Substitutions in an antibody Fv against a bacterial DUF2958 protein

The target was a bacterial DUF2958 domain-containing protein: MELIPTNIEQRLPPLYATEHVKLGDKIVHVKLFTPWTNWTWFVIEYNPETRICWGLVEGHETEWGYFSLDEIEAVEGRGGLRIERDIHFSVSSVRRLVEQGEIRGLV

The starting antibody Fv was: VH: QVQLQQSGPEDVKPGASVKISCKASGYEEYIYFLNANWVKQSPGKGLEWLAHIRARGKTNYNPSLKSRATLTVDKSSSTVYLELRSLTSEDSSVYYCARTPLFKISRGMAYWGQGTTVTVSS VL: DIVMTQTPSSLPVSLGDQASISCRSSQSLQDRRGNIHLEWYLQKPGQSPKLLIYKASKRASGVPDRFSGSGSGTDFTLKISRVEAEDLGIYYCFQSAGDTRTFGAGTKLELK

Computed backbone of the complex, before any changes:
Amino acid sequence: MELIPTNIEQRLPPLYATEHVKLGDKIVHVKLFTPWTNWTWFVIEYNPETRICWGLVEGHETEWGYFSLDEIEAVEGRGGLRIERDIHFSVSSVRRLVEQGEIRGLV
Amino acid sequence: QVQLQQSGPEDVKPGASVKISCKASGYEEYIYFLNANWVKQSPGKGLEWLAHIRARGKTNYNPSLKSRATLTVDKSSSTVYLELRSLTSEDSSVYYCARTPLFKISRGMAYWGQGTTVTVSS
Amino acid sequence: DIVMTQTPSSLPVSLGDQASISCRSSQSLQDRRGNIHLEWYLQKPGQSPKLLIYKASKRASGVPDRFSGSGSGTDFTLKISRVEAEDLGIYYCFQSAGDTRTFGAGTKLELK
Repeated sequence: MELIPTNIEQRLPPLYATEHVKLGDKIVHVKLFTPWTNWTWFVIEYNPETRICWGLVEGHETEWGYFSLDEIEAVEGRGGLRIERDIHFSVSSVRRLVEQGEIRGLV
Repeated sequence: QVQLQQSGPEDVKPGASVKISCKASGYEEYIYFLNANWVKQSPGKGLEWLAHIRARGKTNYNPSLKSRATLTVDKSSSTVYLELRSLTSEDSSVYYCARTPLFKISRGMAYWGQGTTVTVSS
Repeated sequence: DIVMTQTPSSLPVSLGDQASISCRSSQSLQDRRGNIHLEWYLQKPGQSPKLLIYKASKRASGVPDRFSGSGSGTDFTLKISRVEAEDLGIYYCFQSAGDTRTFGAGTKLELK
């Protein structure tokens, strides 16, 4: 599946575009996840030329950071599983996602 | 636990080429992972970064290589190769491969191979 | 290329001493969001390099808390609060901000 299709790409802010938005008010546009582990990526900003994302990464801990869409697309799990976009994810603020329990361990 | 295994020592003559392999294992949940840095250490000297290959085959080379190097990948075996051409005695060194962790950028070269000694002698 | 200047080149210590190693870059290693593209590596005799610190101050997995990194912009420091025998070797700073990554020349931590 296409992880950041053109319609989503067009609405994603470029890198640094939300730097003066309060952390809780930043908007997550895309949720990516591994179907075979607990890794999750919440995409807030995206540069389509470099394909670098910025947002939240959930693994053993949740942290703000950069991550590579090229790398995420290249990963294969056991049995040929791939990282997927959550098609049921609704665009939400970080604050709302924390309140709903979608983001945990954010300190 | 991720481990990087490099190919064995090479003893070659000036003007020859070598191709060094670096195979990753221990990614229990990941069949394919592609990123590698190559680092050179000449006898009695410090570390010199040579090159980097990223996902989708993107490469960046230290200009000091003077276009004598090529990085390639075999996805199915999780192996990255460094080919060095037109070798001179100045290329006699230990060559390390190193990888950064998946999924997060700027986490440093956390995984290192054991090194491959290349000796160029006439 | 970003030049990395590391001092001192050799640092004689006694076990239990505090050690401090300096690294200076020719241009800022800090990006617009405040991430710092500076790492520290240790190479013990006969071994591959080992990552100690990334992002100037974050300890890599399994690195004891006697190691600490600090600094921003162009000036960086690695400190060892109490040197142990296993800490002896050559320390390198490394930048990943530029297109060409570069190491410092190294600091040899050795017994007096």

Antibody residues are prefixed H: or L: and numbered sequentially along each chain, while target residues have no prefix. All structures and outcomes here were computed, and none was confirmed by experiment.

Once H:E29->D, H:I31->K and H:I105->P were in place, the antibody was predicted to bind more loosely, so the starting design remained the running best. H:D29 added a backbone hydrogen bond to W36 and a salt bridge to R78, and H:K31 paired backbones with E76. However, H:I105 had lain against I52, Y66, F67 and S68 and paired backbones with Y66, whereas proline, which lacks a backbone NH, only grazed Y66. That loss probably outweighed the gains.

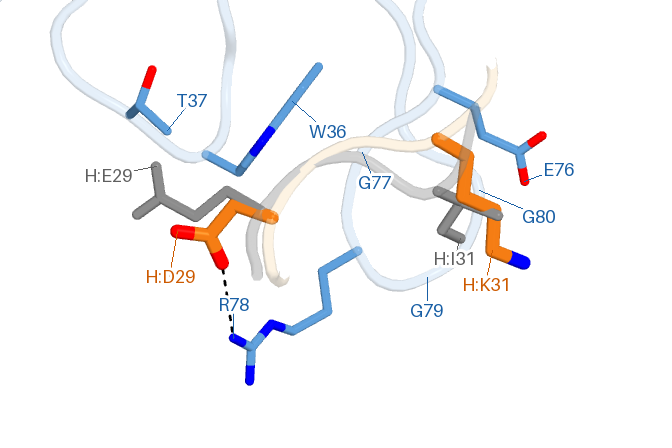
H:E29->D and H:I31->K near W36, T37, E76 and R78, with old side chains gray, new ones orange and target residues blue. These views use one predicted model apiece and draw its polar contacts as dashes; the discussion ignores those that don't recur across predictions.

With H:E28->Y and H:R56->Y, predicted binding got worse. Position H:28 had no lasting contact either way. H:R56 had formed salt bridges with D70 and E73, while tyrosine merely rested against D70 and A74, suggesting that this acidic helix prefers a positive partner. The backbone bond from H:I105 to Y66 also disappeared.

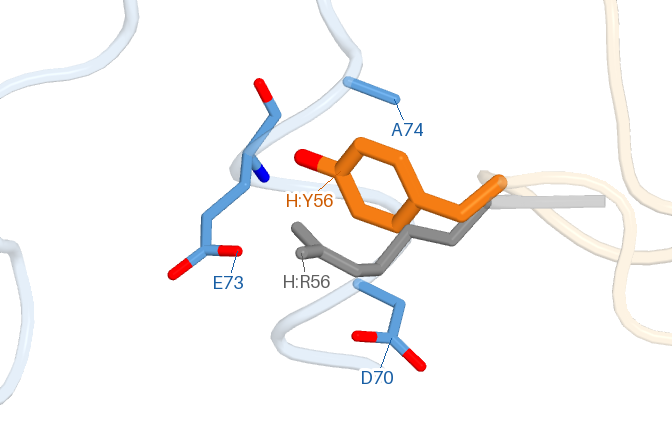
H:R56->Y beside target D70, E73 and A74.

The mutant bearing H:A55->R and H:F103->M was expected to stick far worse than the running best. H:A55 had sat against D70 and E71, and H:F103 among the hydrophobic W39, W41, V75 and I83. The mutant could not be placed reliably, so crowding at H:55 and loss of the aromatic ring were only possible explanations.

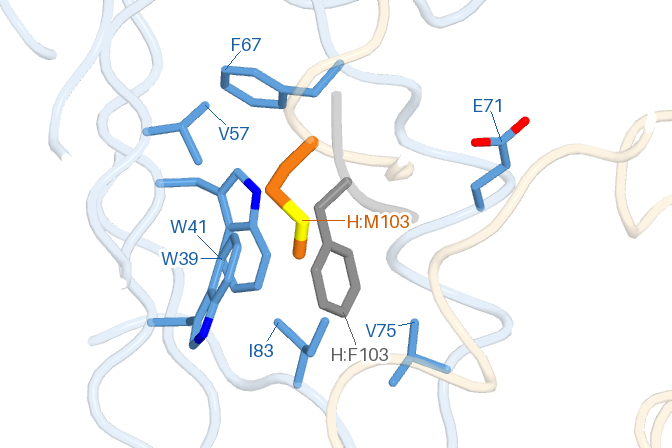
H:F103->M with target W39, W41, V75 and I83.

H:E29->D, H:F33->Y and H:R56->K left the antibody a stronger predicted binder, and this became the running best. Where glutamate had leaned on W36, H:D29 made a backbone hydrogen bond to it and touched T37. H:F33 had hardly reached E71, but tyrosine settled against E71, A74 and V75. H:K56 preserved the salt bridges to D70 and E73. Broader contact with no loss of charge pairing plausibly explained the gain.

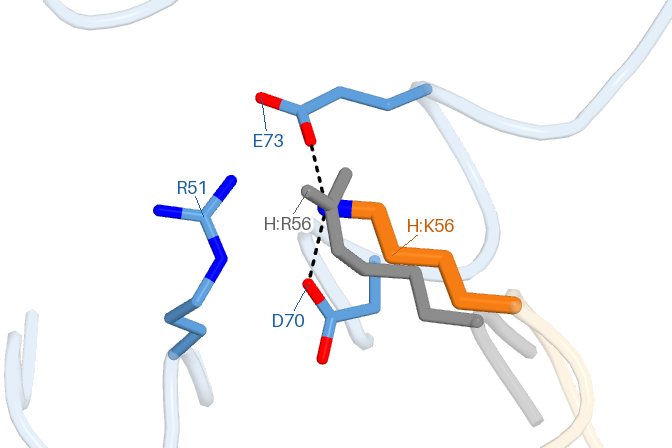
H:R56->K with target R51, D70 and E73.

Once H:E28->F, H:A55->M and L:R33->W were introduced, modelled binding was far looser. H:E28 had only skimmed H60, but L:R33 had lain against Y16, W54 and Y66 and formed a salt bridge with E45. No trustworthy arrangement of the new complex emerged. Removing that charge or enlarging H:A55 against the D70 helix could each have hurt.

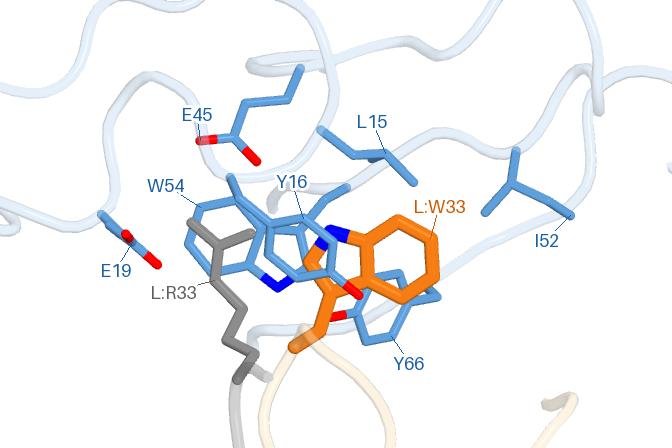
L:R33->W near target Y16, E45, W54 and Y66, with the mutant overlaid on the earlier design's pose.

When it came to H:K58->L and H:L102->Y, predicted binding got far worse. Leucine at H:58 gave up the salt bridge to D70 and found no replacement, while H:Y102 touched E71 as leucine had. Elsewhere, H:Y33 parted from E71 and L:N35 from Y66. The missing charge was a likely cause, though the larger ring at H:102 may have contributed.

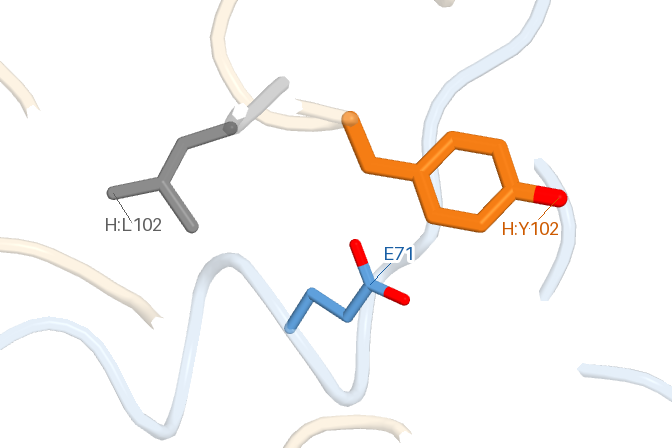
H:L102->Y beside target E71.

The mutant bearing H:D29->Y, L:R32->Y and L:N35->Y was predicted to stick about as well as the running best, and was not kept. H:Y29 retained the backbone bond to W36, reached W39 and hydrogen-bonded to H60. L:Y35 added a hydrogen bond to W54 and contact with G65. L:Y32 stayed on Y16 but lost arginine's salt bridge to E19, so gains and losses may have cancelled.

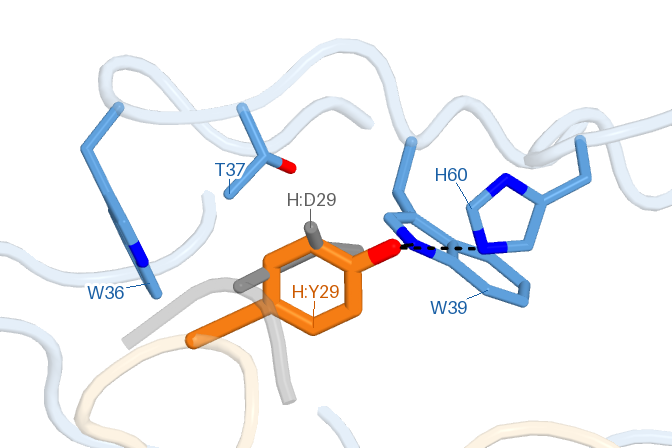
H:D29->Y among target W36, T37, W39 and H60.

H:D29->S and L:R33->K left the antibody a roughly equal predicted binder, and the running best stood. Serine let go of W36 and T37, while lysine reproduced arginine's aromatic contacts and its salt bridge to E45. Nearby, H:L34 met A74, and H:N35 hydrogen-bonded to E71 as H:Y33 left it. Position H:29 appeared fairly tolerant.

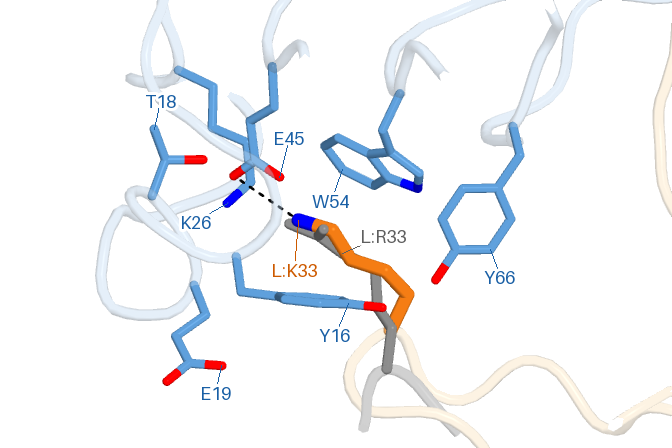
L:R33->K with target Y16, K26, E45, W54 and Y66.

Once H:Y30->N and H:I105->V were made, the antibody was computed to bind much as before, and neither was carried forward. Position H:30 traded contact with R78 for a backbone hydrogen bond to W36. The shorter valine no longer reached I52 or F67, but it stayed against Y66 and paired backbones with it, which may have compensated.

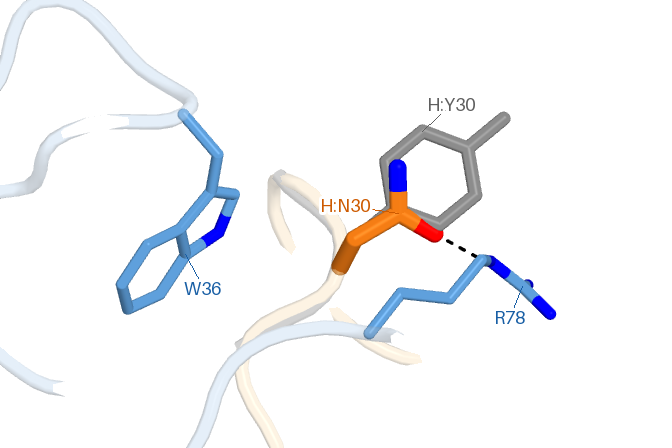
H:Y30->N near target W36 and R78.

With L:D31->E and L:R33->Q, predicted binding got worse. L:E31 turned a faint contact with Y16 into a hydrogen bond. Glutamine at L:33 kept only W54, losing Y16, Y66 and the salt bridge to E45. L:R32 switched from E19 to E45 and W54, but apparently could not make up for its neighbor's lost charge and reach.

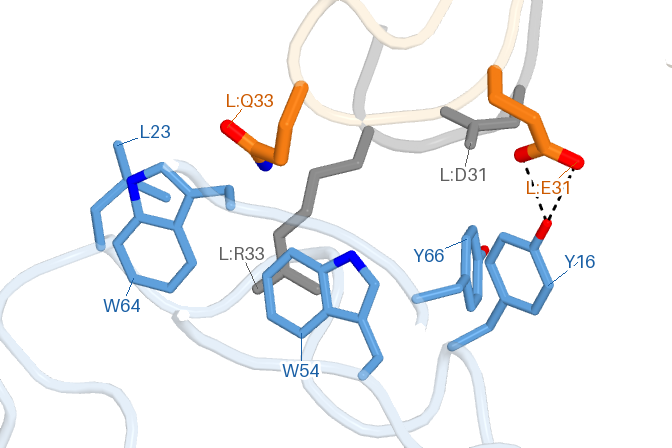
L:R33->Q and L:D31->E near target Y16, W54 and Y66, with the old binder overlaid on the new pose.

The mutant bearing H:A55->R and H:L102->Y was expected to stick far worse than the running best. Both original residues had touched E71, and the alanine D70 as well. The new complex was too uncertain to read contacts from. Arginine might seem a natural partner for these acids, but a spot that suits alanine may have had no room for it. H:L102->Y also remained a suspect.

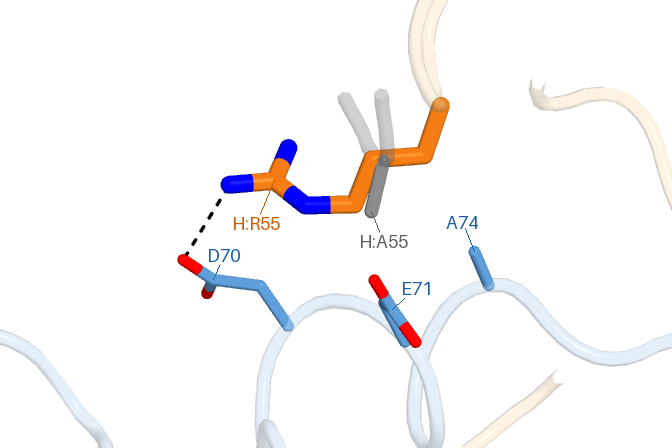
H:A55->R with target D70, E71 and A74.

H:Y33->K and H:F103->L left the antibody a weaker predicted binder. Lysine abandoned tyrosine's contacts with E71, A74 and V75 and formed no salt bridge. H:L103 kept W39 and W41 and picked up I72, but lost V75, I83 and the backbone hydrogen bond to E71. The aromatic rings probably covered this largely hydrophobic surface more fully.

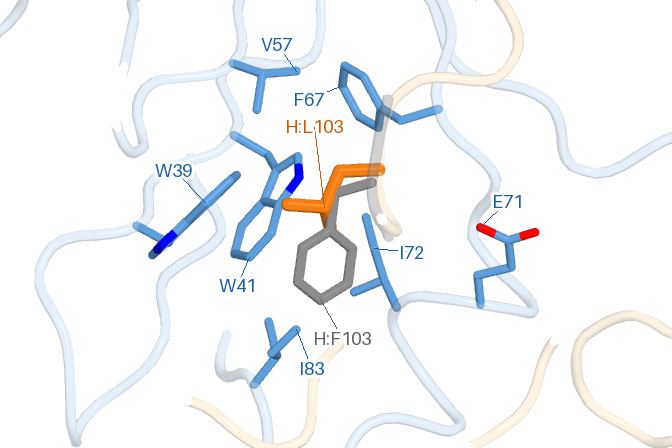
H:F103->L among target W39, W41, E71, I72 and I83.

Once H:Y32->G and L:N35->T were in place, the antibody was predicted to bind more tightly, and it became the running best. Locally, contact shrank: glycine gave up tyrosine's packing and backbone pairing with E76 and only brushed A74 and V75, while threonine eased away from Y66. However, H:D29 gained a salt bridge to R78, and H:Y30 settled onto T37 and W39. Glycine's flexibility may have let that loop reseat, although neither substitution was tested alone.

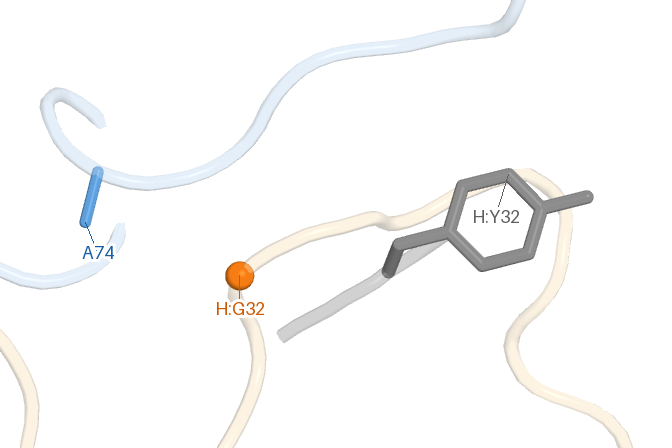
H:Y32->G near target A74, with the old binder overlaid on the new pose.

When it came to H:D29->E, H:G32->A and H:I105->W, modelled binding got far worse. H:E29 still touched W36 but lost its backbone bond there and the R78 salt bridge. H:A32 met E76, and H:Y30 came off T37 and W39. Tryptophan gained S68 and a hydrogen bond to E71, but lost F67 and the backbone pairing with Y66. Disruption of either heavy-chain loop could have been responsible.

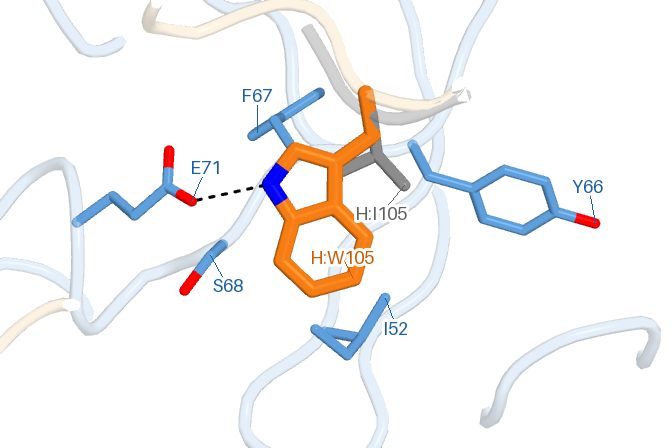
H:I105->W with target I52, Y66, F67, S68 and E71.

The mutant bearing H:L34->I and H:I105->L was predicted to stick better than the running best, and replaced it. Position H:34 went from no lasting contact to a light touch on E71. H:L105 kept isoleucine's contacts with I52, Y66 and F67, including the backbone pairing. H:N35 gained a hydrogen bond to E71 as H:F103 lost its hold on that residue. These small exchanges did not clearly explain the gain.

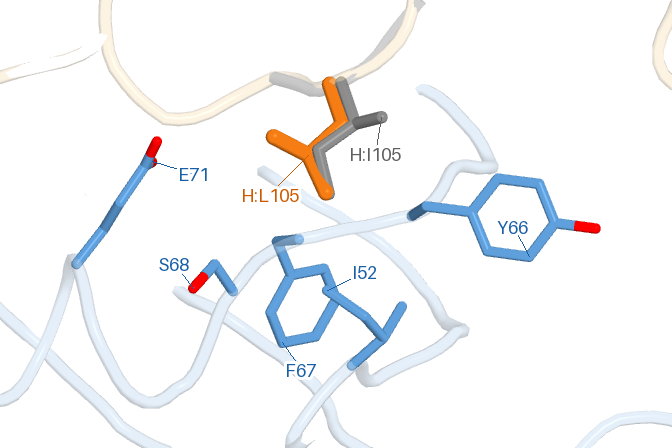
H:I105->L beside target I52, Y66 and F67.

H:K56->N and H:K104->S left the antibody a weaker predicted binder. Asparagine hydrogen-bonded to D70 in place of the salt bridges to D70 and E73. H:K104 had stretched along W39 and V57, bonded to the E61 backbone and paired charges with E63, whereas serine scarcely reached E63. H:K58 also lost D70. New salt bridges from H:R107 to E61 and L:K55 to E63 apparently did not compensate.

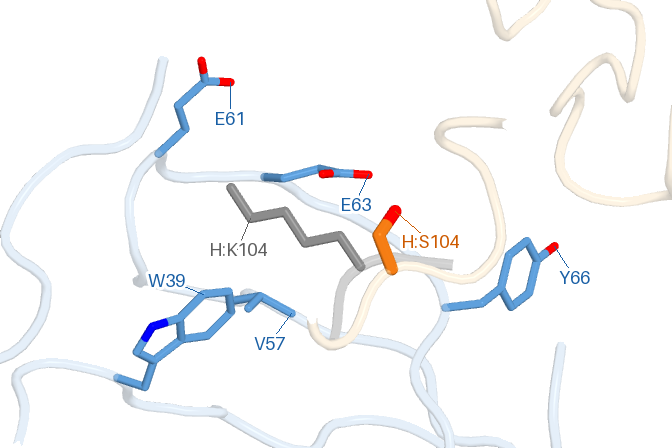
H:K104->S with target W39, V57, E61 and E63.

The best design overall carried H:E29->D, H:Y32->G, H:F33->Y, H:L34->I, H:R56->K, H:I105->L and L:N35->T, and was predicted to bind far better than the start, with a confidently modelled interface. Its sequence was: VH: QVQLQQSGPEDVKPGASVKISCKASGYEDYIGYINANWVKQSPGKGLEWLAHIRAKGKTNYNPSLKSRATLTVDKSSSTVYLELRSLTSEDSSVYYCARTPLFKLSRGMAYWGQGTTVTVSS VL: DIVMTQTPSSLPVSLGDQASISCRSSQSLQDRRGTIHLEWYLQKPGQSPKLLIYKASKRASGVPDRFSGSGSGTDFTLKISRVEAEDLGIYYCFQSAGDTRTFGAGTKLELK

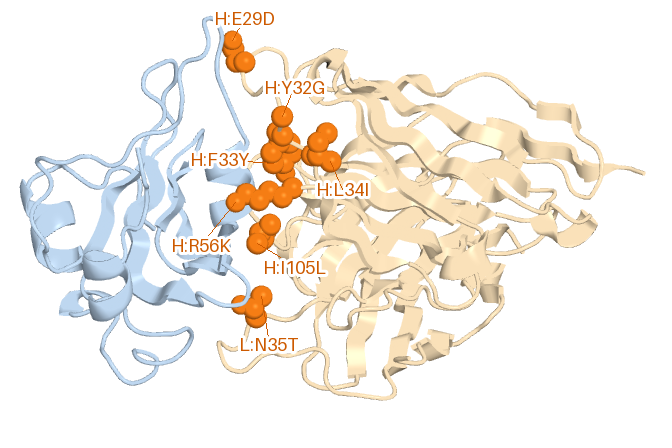
The final complex, with the target pale blue, the binder pale orange and side chains that differ from the start as orange spheres.

Since substitutions always came in groups, preferences at single positions are inferences. The predictions favored long, positive side chains facing the target's acids: lysine or arginine at H:56 for D70 and E73, H:K58 for D70, H:K104 for E63, and arginine or lysine at L:33 for E45 and its aromatic neighbors. For the hydrophobic surfaces, they favored H:F103 among W39, W41, V75 and I83, H:Y33 against V75, and a medium-sized aliphatic residue at H:105, leucine in the best design, that could pair backbones with Y66. They also favored small residues at H:55 and H:32, with glycine at H:32 accompanying a loop that reached T37, W39 and R78.

The predictions argued against bulk at H:55, tyrosine at H:102, proline or tryptophan at H:105, replacing the rings at H:33 and H:103, and removing the positive charges at H:56, H:58, H:104 or L:33.